Client: The target is the KHA domain of the potassium channel AKT2 from Oryza sativa subsp. japonica: RVSIYRGHPFVRNRSSEAGKLINLPGTMEEFRIIIEEKLKVDARKTLIMNDEGAEIDSIDVIRDNDKLFIVTEEHMTAVASMDSVSGS

The starting antibody Fv, numbered sequentially along each chain, is: VH: QVQLVQSGAEVKKPGASVKVSCKASGYTFTDHNIHWVRQAPGQGLEWMGYINPKSGDTKYAQNFQDRVTMTRDTSISTAYMELSRLRSDDTAVYYCARANEFISDYTFDYWGQGTTVTVSS VL: DIVMSQSPSSLSASVGDRVTITCKSSQSIFHRRARIYFLAWYQQKPGKSPKLLIYWIKLLQSGVPDRFSGSGSGTDFTLTISSLQPEDFATYYCQQALDLATFGQGTKLEIK

Predicted starting complex, target first:
């Protein structure tokens, strides 16, 4: 079983908010369906990170009691290089 | 629908205190910090501090540290800001605002309607 | 403290004009681990509370029309309204959200 949280692990600074506890499914496809249902996000356009900021791209590396952070399209669109950002 | 409703306007004399309330509805009150921001007449926005409604922990802007107290009552989803030893330059509109911590700890997606506090002799 | 400086303090424009407002931070507002600039823009009409328009330099808050856009890099940021509408006459504030909250002094946009 794992806990899932909406948002980037380093932007989200709310230690008091509980994640959603789920049973880990057998495939990433099933996992993204659960994410979409539980967190109300478009799970096709998300990154899954652990609490150290490592990207998780395989169900096989997830361990019991992992905390997983669901990074949404808004964050990925906003990621900057140090040089420039253009408007919406 | 997220809503923050503040208490009514106050008229105070120098040296008095004022306590402004902010009642939240439309979301889980303990999920978001409540910040207080004031605006003197014809001036910009000045951040005063926040309260974490779950823990009761607070952080205050340095220039208010010795005069401001922020509290909450989770049973009625209400945050409070009390400013003591009022001066005429504390005359302002006082806003409560909800942080959207998915964006940042200090980005405010919903605001109360504001409470006018007038300090005059 | 991170100081936010806006320019101009006020401007007059006509409906349909393209308007640009600038904002400068006294130091970096880049969050290195998240790789995001913590810059927001708010709109405030007379007698009303502020309304969030833009966050992370360029992301539009829900319900904000796409004539609003944001850009910037380093310490220099801009808000652009591509075709000014009557409802856009307001005061605009930039805000850094990296270390506490500090606001620019505001830019009043008036009808010509």
């Amino acid at each position: 079983r794992v806990s899932i949280y909406r948002g980037h692990p380093f932007v989200r600074n709310r230690s008091s908010e509980a994640g959603k506890l789920i049973n880990l499914p057998g495939t990433m496809e099933e996992f993204r369906i659960i994410i979409e249902e539980k967190l109300k996000v478009d799970a096709r356009k998300t990154l899954i990170m652990n609490d150290e900021g490592a990207e998780i791209d395989s169900i096989d590396v997830i361990r019991d009691n992992d905390k997983l952070f669901i990074v949404t399209e808004e964050h990925m669109t906003a990621v900057a290089s140090m040089d420039s950002v253009s408007g919406s | 629908q997220v809503q923050l409703v503040q208490s009514g306007a106050e008229v105070k004399k120098p040296g008095a205190s004022v306590k402004v309330s902010c009642k939240a509805s439309g979301y889980t009150f303990t999920d978001h910090n409540i910040h207080w921001v004031r605006q003197a007449p014809g001036q910009g926005l000045e951040w005063m501090g926040y309260i974490n409604p779950k823990s009761g922990d607070t952080k205050y802007a340095q220039n208010f540290q010795d005069r401001v107290t922020m509290t909450r009552d989770t049973s009625i989803s209400t945050a409070y800001m009390e400013l003591s030893r009022l001066r005429s330059d504390d005359t302002a509109v006082y806003y409560c605002a909800r942080a959207n911590e998915f964006i940042s700890d200090y980005t405010f997606d919903y605001w109360g309607q504001g409470t006018t506090v007038t300090v005059s002799s | 403290d991170i100081v936010m400086s806006q320019s101009p303090s006020s401007l007059s424009a006509s409906v349909g004009d393209r308007v640009t407002i600038t904002c400068k931070s006294s130091q970096s507002i880049f969050h290195r681990r998240a790789r995001i600039y913590f810059l927001a823009w708010y709109q405030q009409k007379p007698g009303k509370s502020p309304k969030l328009l833009i966050y992370w330099i360029k992301l539009l808050q829900s319900g904000v029309p796409d004539r609003f856009s944001g850009s910037g890099s380093g310490t220099d940021f801009t808000l652009t309204i591509s075709s000014l509408q009557p409802e856009d006459f307001a005061t605009y504030y930039c805000q850094q959200a990296l270390d506490l909250a500090t606001f620019g002094q505001g830019t009043k946009l008036e009808i010509k």

Consultant: The structures and binding effects, however plausible, are computed rather than measured.

Client: What's heavy E101Q + light H31L + light R33I + light K58N likely to do to binding?

Consultant: Likely diminish it. In CDR-L2, light K58 hydrogen-bonds to the target's T77 backbone and lies along V85, S86 and G87. The shorter asparagine trades all that for a hydrogen bond to target S81. Heavy Q101 bonds to target S16, and light L31 and I33 touch target F10, but the pose shifts, and no single edit can be blamed.

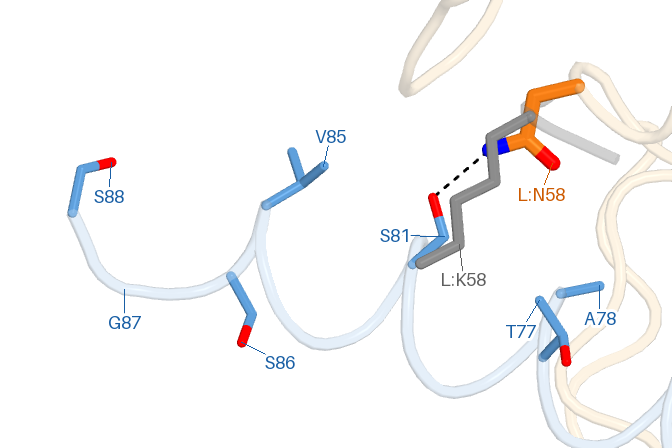
Light K58N near target T77, S81 and V85, with the old side chain gray, the new one orange and target residues blue. Each close-up shows one of several predicted models, with close polar atoms joined by dashes; a bond that most other predictions lack is treated as absent in the text.

Client: Evaluate the effect of heavy F102W on affinity.

Consultant: Predicted affinity increases, and this variant becomes the template. The CDR-H3 phenylalanine rests against target R6 and G7, while tryptophan contacts R6 and E74. Its larger ring system probably covers this surface better.

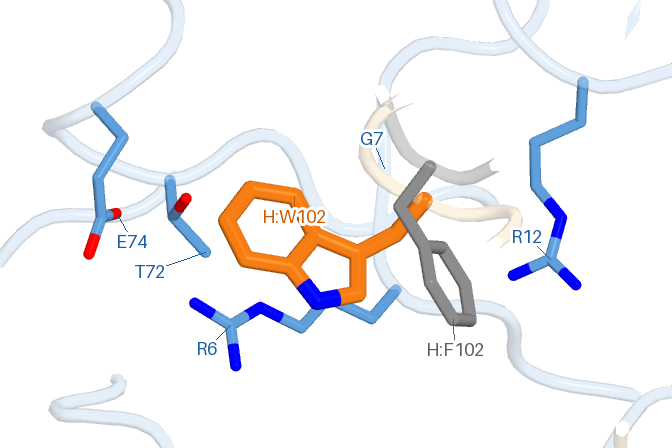
Heavy F102W with target R6, G7 and E74.

Client: Does heavy S104G weaken or strengthen binding?

Consultant: It weakens predicted binding. Either residue in this CDR-H3 position only grazes target V11, so direct contacts explain little. Elsewhere, heavy W102 loses target E74 and light H31 loses target F10, perhaps because the loops settle differently.

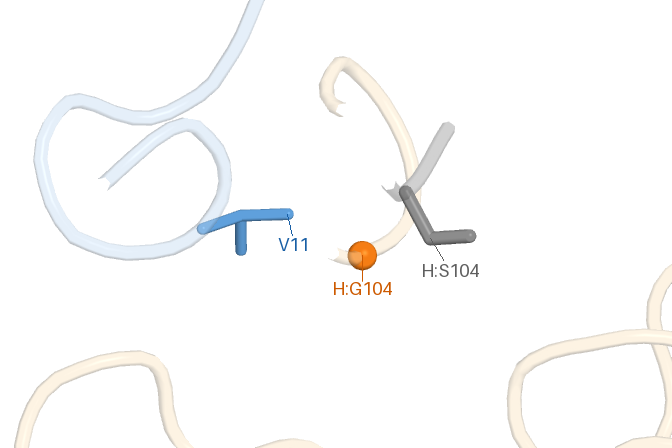
Heavy S104G beside target V11.

Client: Would swapping the template for light F30Y + light R33I + light L59R + light D99G improve our hit?

Consultant: No, a large setback is predicted. In the template, light F30 contacts target A80 through M82, light R33 meets target F10, and light L59 sits against target E74, T77 and A78. Light D99 has no stable partner. The variant cannot be placed reliably, so the cause stays open.

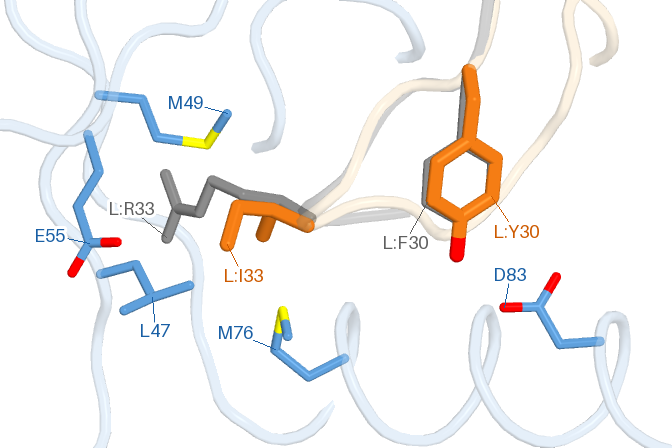
Light R33I + light F30Y, with the old binder laid onto the new pose, near target L47, M49 and M76.

Client: What's heavy S55N + light H31N likely to do?

Consultant: Likely enhance binding, so both edits enter the template. In CDR-L1, light N31 keeps histidine's hydrogen bond to the target's F10 backbone without leaning on that residue. Heavy 55 makes no lasting contact either way, while heavy E101 and D105 pick up target R12. The light edit is closer to the interface, but neither is tested alone.

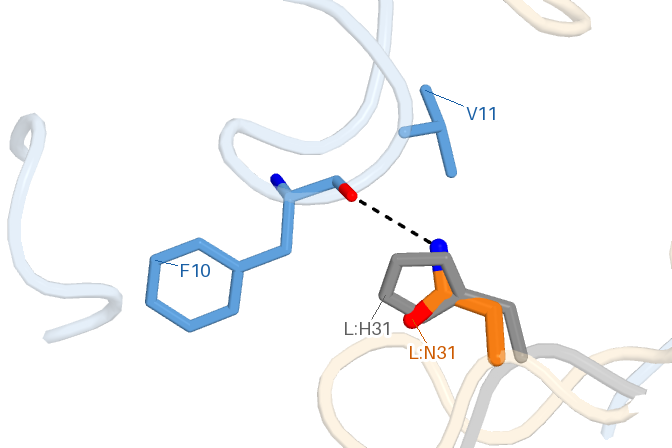
Light H31N with target F10 and V11.

Client: Evaluate heavy W102F + light F38A for affinity.

Consultant: Computed affinity decreases. Trimming light F38 to alanine removes its hydrophobic contact with target V11. The pose shifts, and heavy F102 exchanges target E74 for L39, V41, I70 and T72 while keeping R6. Those new neighbors apparently fail to offset the changes.

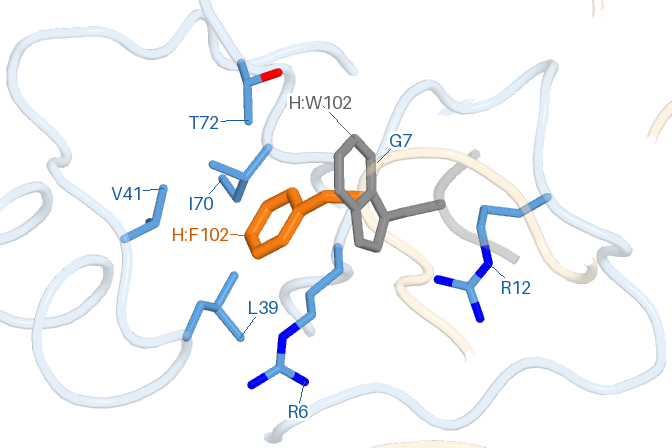
Heavy W102F among target R6, L39, V41, I70 and T72.

Client: Does heavy H32D + heavy N33S + heavy A99S + heavy W102F weaken or strengthen binding?

Consultant: It weakens it in the predictions. Heavy D32 gains a salt bridge to target R6, heavy S33 and S99 offer little or no contact, and heavy F102 meets target R6, V41 and T72. Meanwhile, heavy E101 and D105 let go of target R12. A new salt bridge does not guarantee a net gain.

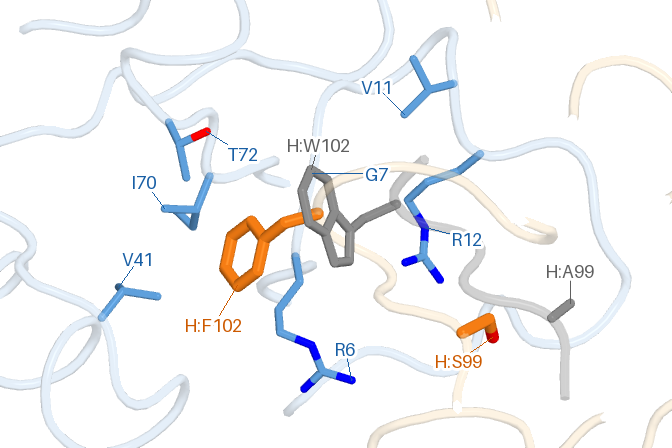
Heavy W102F + heavy A99S with target R6, R12, V41 and T72.

Client: Would the heavy D31V variant improve on the template?

Consultant: No, it's predicted to be a lateral change, so the template stays. Valine in CDR-H1 settles against target A18, which aspartate only brushes. That is a reasonable nonpolar pairing, but other contacts come and go, possibly cancelling any benefit.

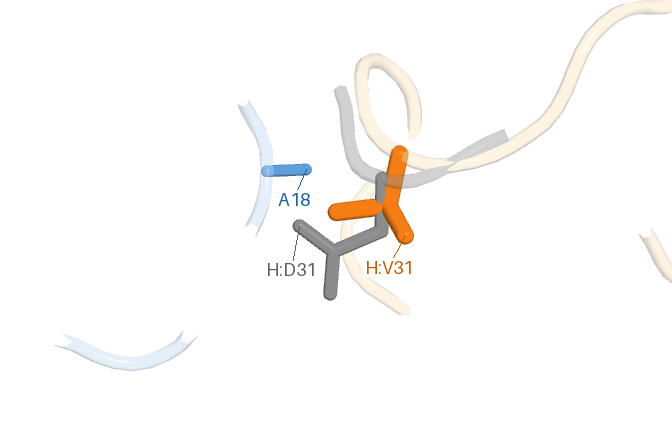
Heavy D31V beside target A18.

Client: What's light F30Y likely to do to binding?

Consultant: Likely nothing, and it isn't kept. The ring still touches target M82, and tyrosine adds contact with target A80, including a hydrogen bond to its backbone. Heavy D105, however, loses its bond to the target's N13 backbone, which may even things out.

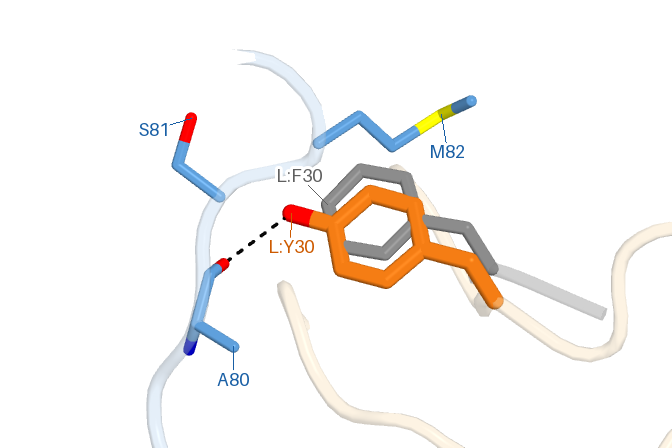
Light F30Y with target A80, S81 and M82.

Client: Evaluate the effect of heavy N33D + heavy W102F + heavy D105I + light R33F.

Consultant: Predicted affinity decreases sharply. Heavy D105 lies against target R12 and hydrogen-bonds to the N13 backbone; isoleucine, with no polar group on its side chain, merely touches N13. Heavy F102 contacts target R6 and G7, light F33 stays on target F10, and heavy D33 finds no partner. Losing the aspartate plausibly matters, though the tryptophan goes too.

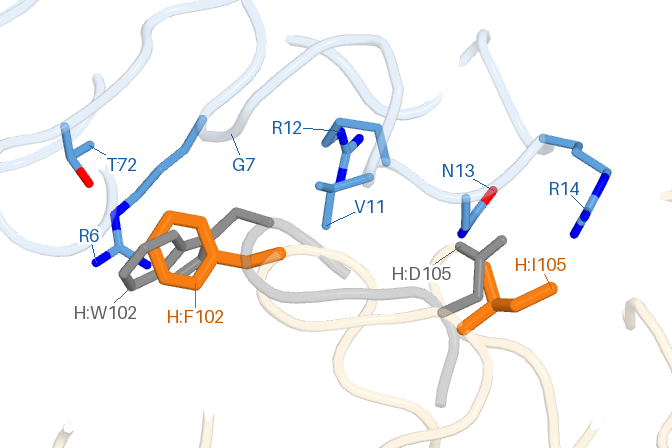
Heavy W102F + heavy D105I with target R6, G7, R12 and N13.

Client: Does heavy H32D + heavy S104G + light Y37I + light L59I weaken or strengthen binding?

Consultant: It strengthens modelled binding, making this the template. Light I37 rests on target V85, whereas tyrosine only skims M82, and light I59 keeps leucine's contacts. Heavy D32 and G104 hardly reach the target, but heavy D31 and E101 now form salt bridges with target R6. Heavy S104G is unfavorable alone, so its companions either outweigh it or alter its effect.

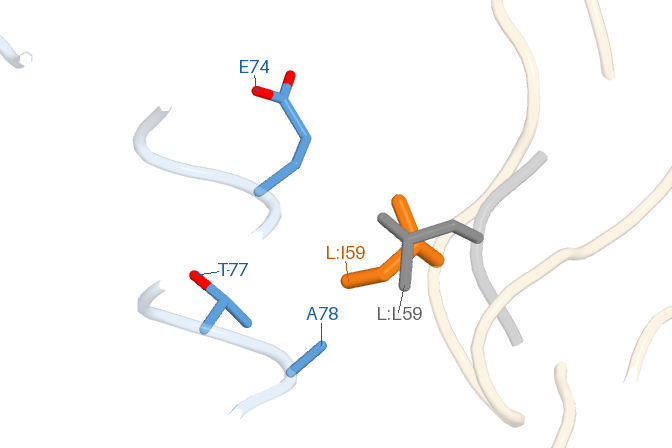
Light L59I against target E74, T77 and A78.

Client: Would swapping the template for light R32V + light F38L improve our hit?

Consultant: No, expect a sideways move, with the template unchanged. Light 32 has no persistent contact as either residue. Leucine at light 38 gives up target V11, which suggests that this contact is dispensable here.

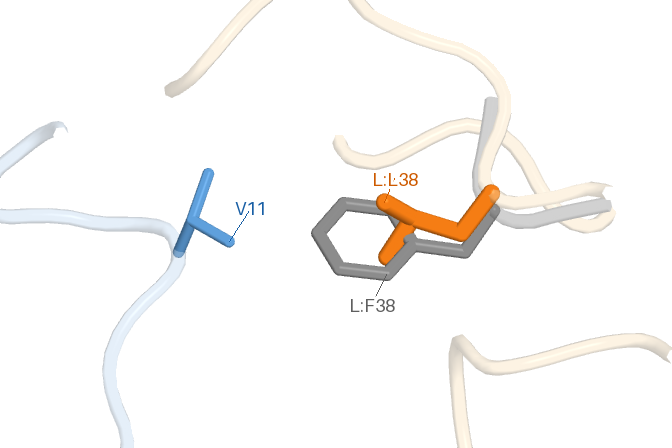
Light F38L near target V11.

Client: What's heavy W102F + light N31H + light F38Y + light I59L likely to do?

Consultant: Likely diminish binding a great deal. Heavy F102 loses target L39 and I70, which tryptophan reaches in this template. Light H31 touches target F10 without the backbone hydrogen bond, and light L59 loses target T77. Light Y38 adds a bond to the target's V11 backbone, apparently too little to compensate.

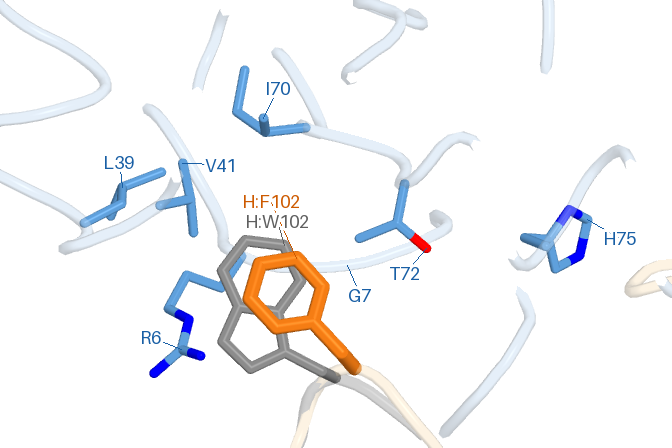
Heavy W102F with target R6, L39, V41 and I70.

Client: Evaluate heavy A99S + heavy E101K + heavy D105P + light I37Y.

Consultant: Computed affinity drops steeply, and no trustworthy pose emerges. Heavy E101 forms salt bridges with target R6 and R12 in the template, so lysine would presumably be repelled there. Proline replaces heavy D105, which bonds to target N13, and light I37's fit on target V85 is also at risk. These are inferences from the old contacts only.

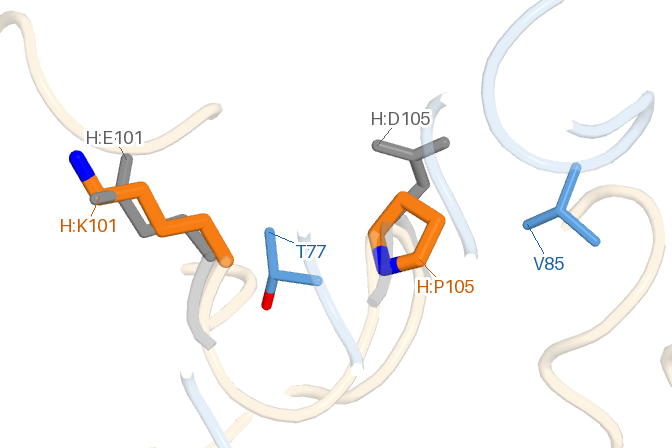
Heavy E101K + heavy D105P, with the old binder laid onto the new pose and target T77 and V85 drawn.

Client: Does light D99N weaken or strengthen binding?

Consultant: It's predicted to weaken it. Neither residue at this CDR-L3 position holds on to the target, so local contacts don't explain the result. Heavy E101 loses its salt bridge to target R6, hinting at an indirect effect of removing the charge.

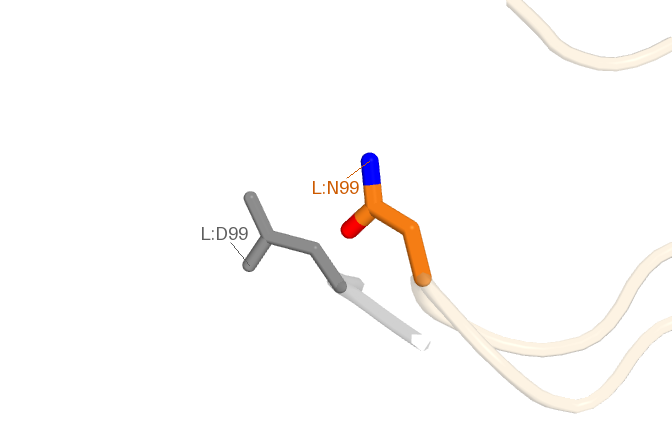
Light D99N, with no target residue close enough to draw.

Client: Would heavy W102F alone improve on this template?

Consultant: No, it's a predicted setback. Phenylalanine keeps target R6, G7, V41 and T72 but falls short of L39 and I70. With the edit isolated, this supports the idea that the larger ring suits this partly hydrophobic patch.

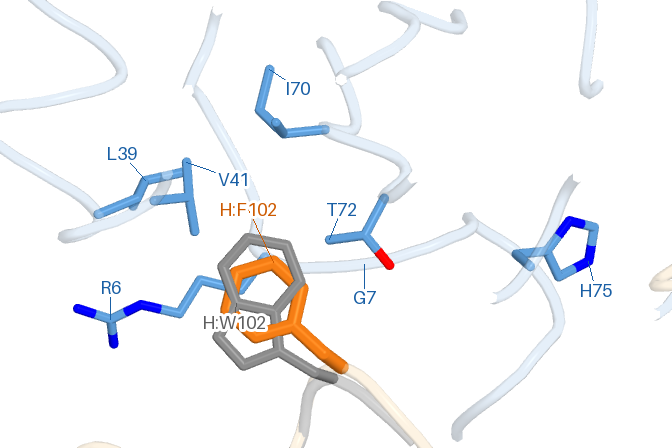
Heavy W102F among target R6, G7, L39, V41, I70 and T72.

Client: What's heavy E101K + heavy W102F + light R32P + light I59Y likely to do?

Consultant: Likely diminish binding severely. The variant's placement is too uncertain to read new contacts. It reverses the charge facing target R6 and R12, shrinks the ring at heavy 102, puts proline in CDR-L1 and adds bulk against the target helix at E74, T77 and A78. Any of these could contribute.

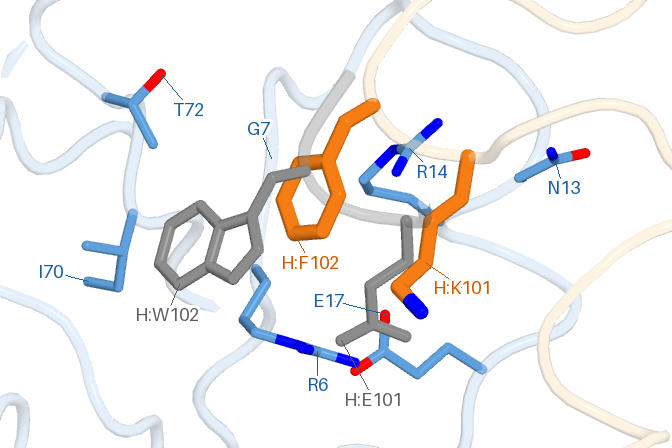
Heavy W102F + heavy E101K with target R6, R14, E17 and I70.

Client: Evaluate the effect of heavy G104M on affinity.

Consultant: Expected affinity decreases. Methionine presses against target G7, V11 and R12, where glycine makes scant contact. But the pose shifts, and heavy E101 loses its salt bridge to target R6 and its packing against R12. The added bulk may displace more useful interactions.

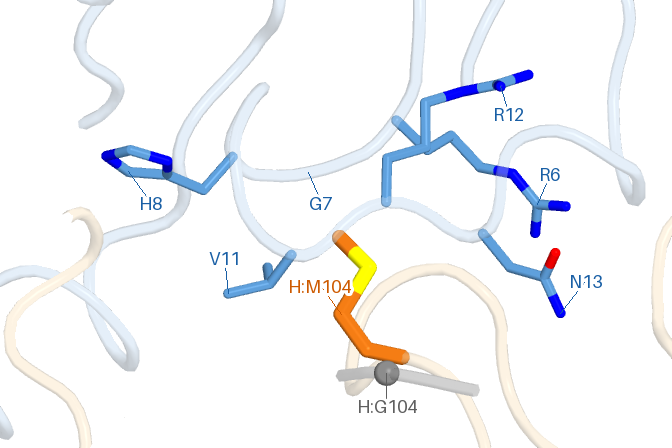
Heavy G104M with target G7, V11 and R12.

Client: Which design comes out best overall?

Consultant: The template carrying heavy H32D + heavy S55N + heavy F102W + heavy S104G + light H31N + light Y37I + light L59I. It is predicted to bind far better than the start, with moderate confidence in the modelled interface.

Its sequence is: VH: QVQLVQSGAEVKKPGASVKVSCKASGYTFTDDNIHWVRQAPGQGLEWMGYINPKNGDTKYAQNFQDRVTMTRDTSISTAYMELSRLRSDDTAVYYCARANEWIGDYTFDYWGQGTTVTVSS VL: DIVMSQSPSSLSASVGDRVTITCKSSQSIFNRRARIIFLAWYQQKPGKSPKLLIYWIKILQSGVPDRFSGSGSGTDFTLTISSLQPEDFATYYCQQALDLATFGQGTKLEIK

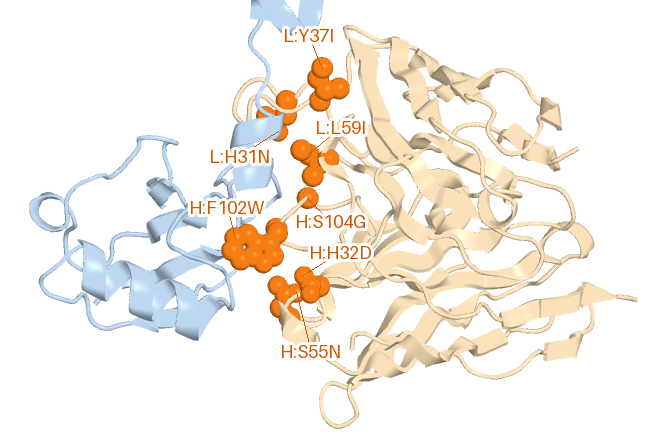
The whole final complex, with the target pale blue, the binder pale orange and side chains that differ from the start as orange spheres.

Client: What does this target want from a binder?

Consultant: On the heavy chain, the predictions favor tryptophan at 102, spanning target R6, G7, L39, V41, I70 and T72. That is the clearest preference, supported by single edits in both directions. They also favor acidic residues around target R6 and R12, chiefly heavy E101 and D105, though those are only changed alongside other edits. Heavy D31 joins that network, yet tolerates valine in an earlier template.

On the light chain, the favored design has N31 hydrogen-bonding to the target's F10 backbone and R35 pairing backbone to backbone with target A80. Nonpolar side chains cover much of the rest: light F30 and I37 on target V85, and light I36, W56 and I59 along the target helix from E74 to A78, where light K58 bonds to the T77 backbone.

The predictions argue against methionine's bulk at heavy 104 and against neutralizing light D99, although it makes no stable contact. Variants with lysine at heavy 101, or isoleucine or proline at heavy 105, fare especially badly, as do those with arginine or tyrosine at light 59, all with the blame shared among several edits.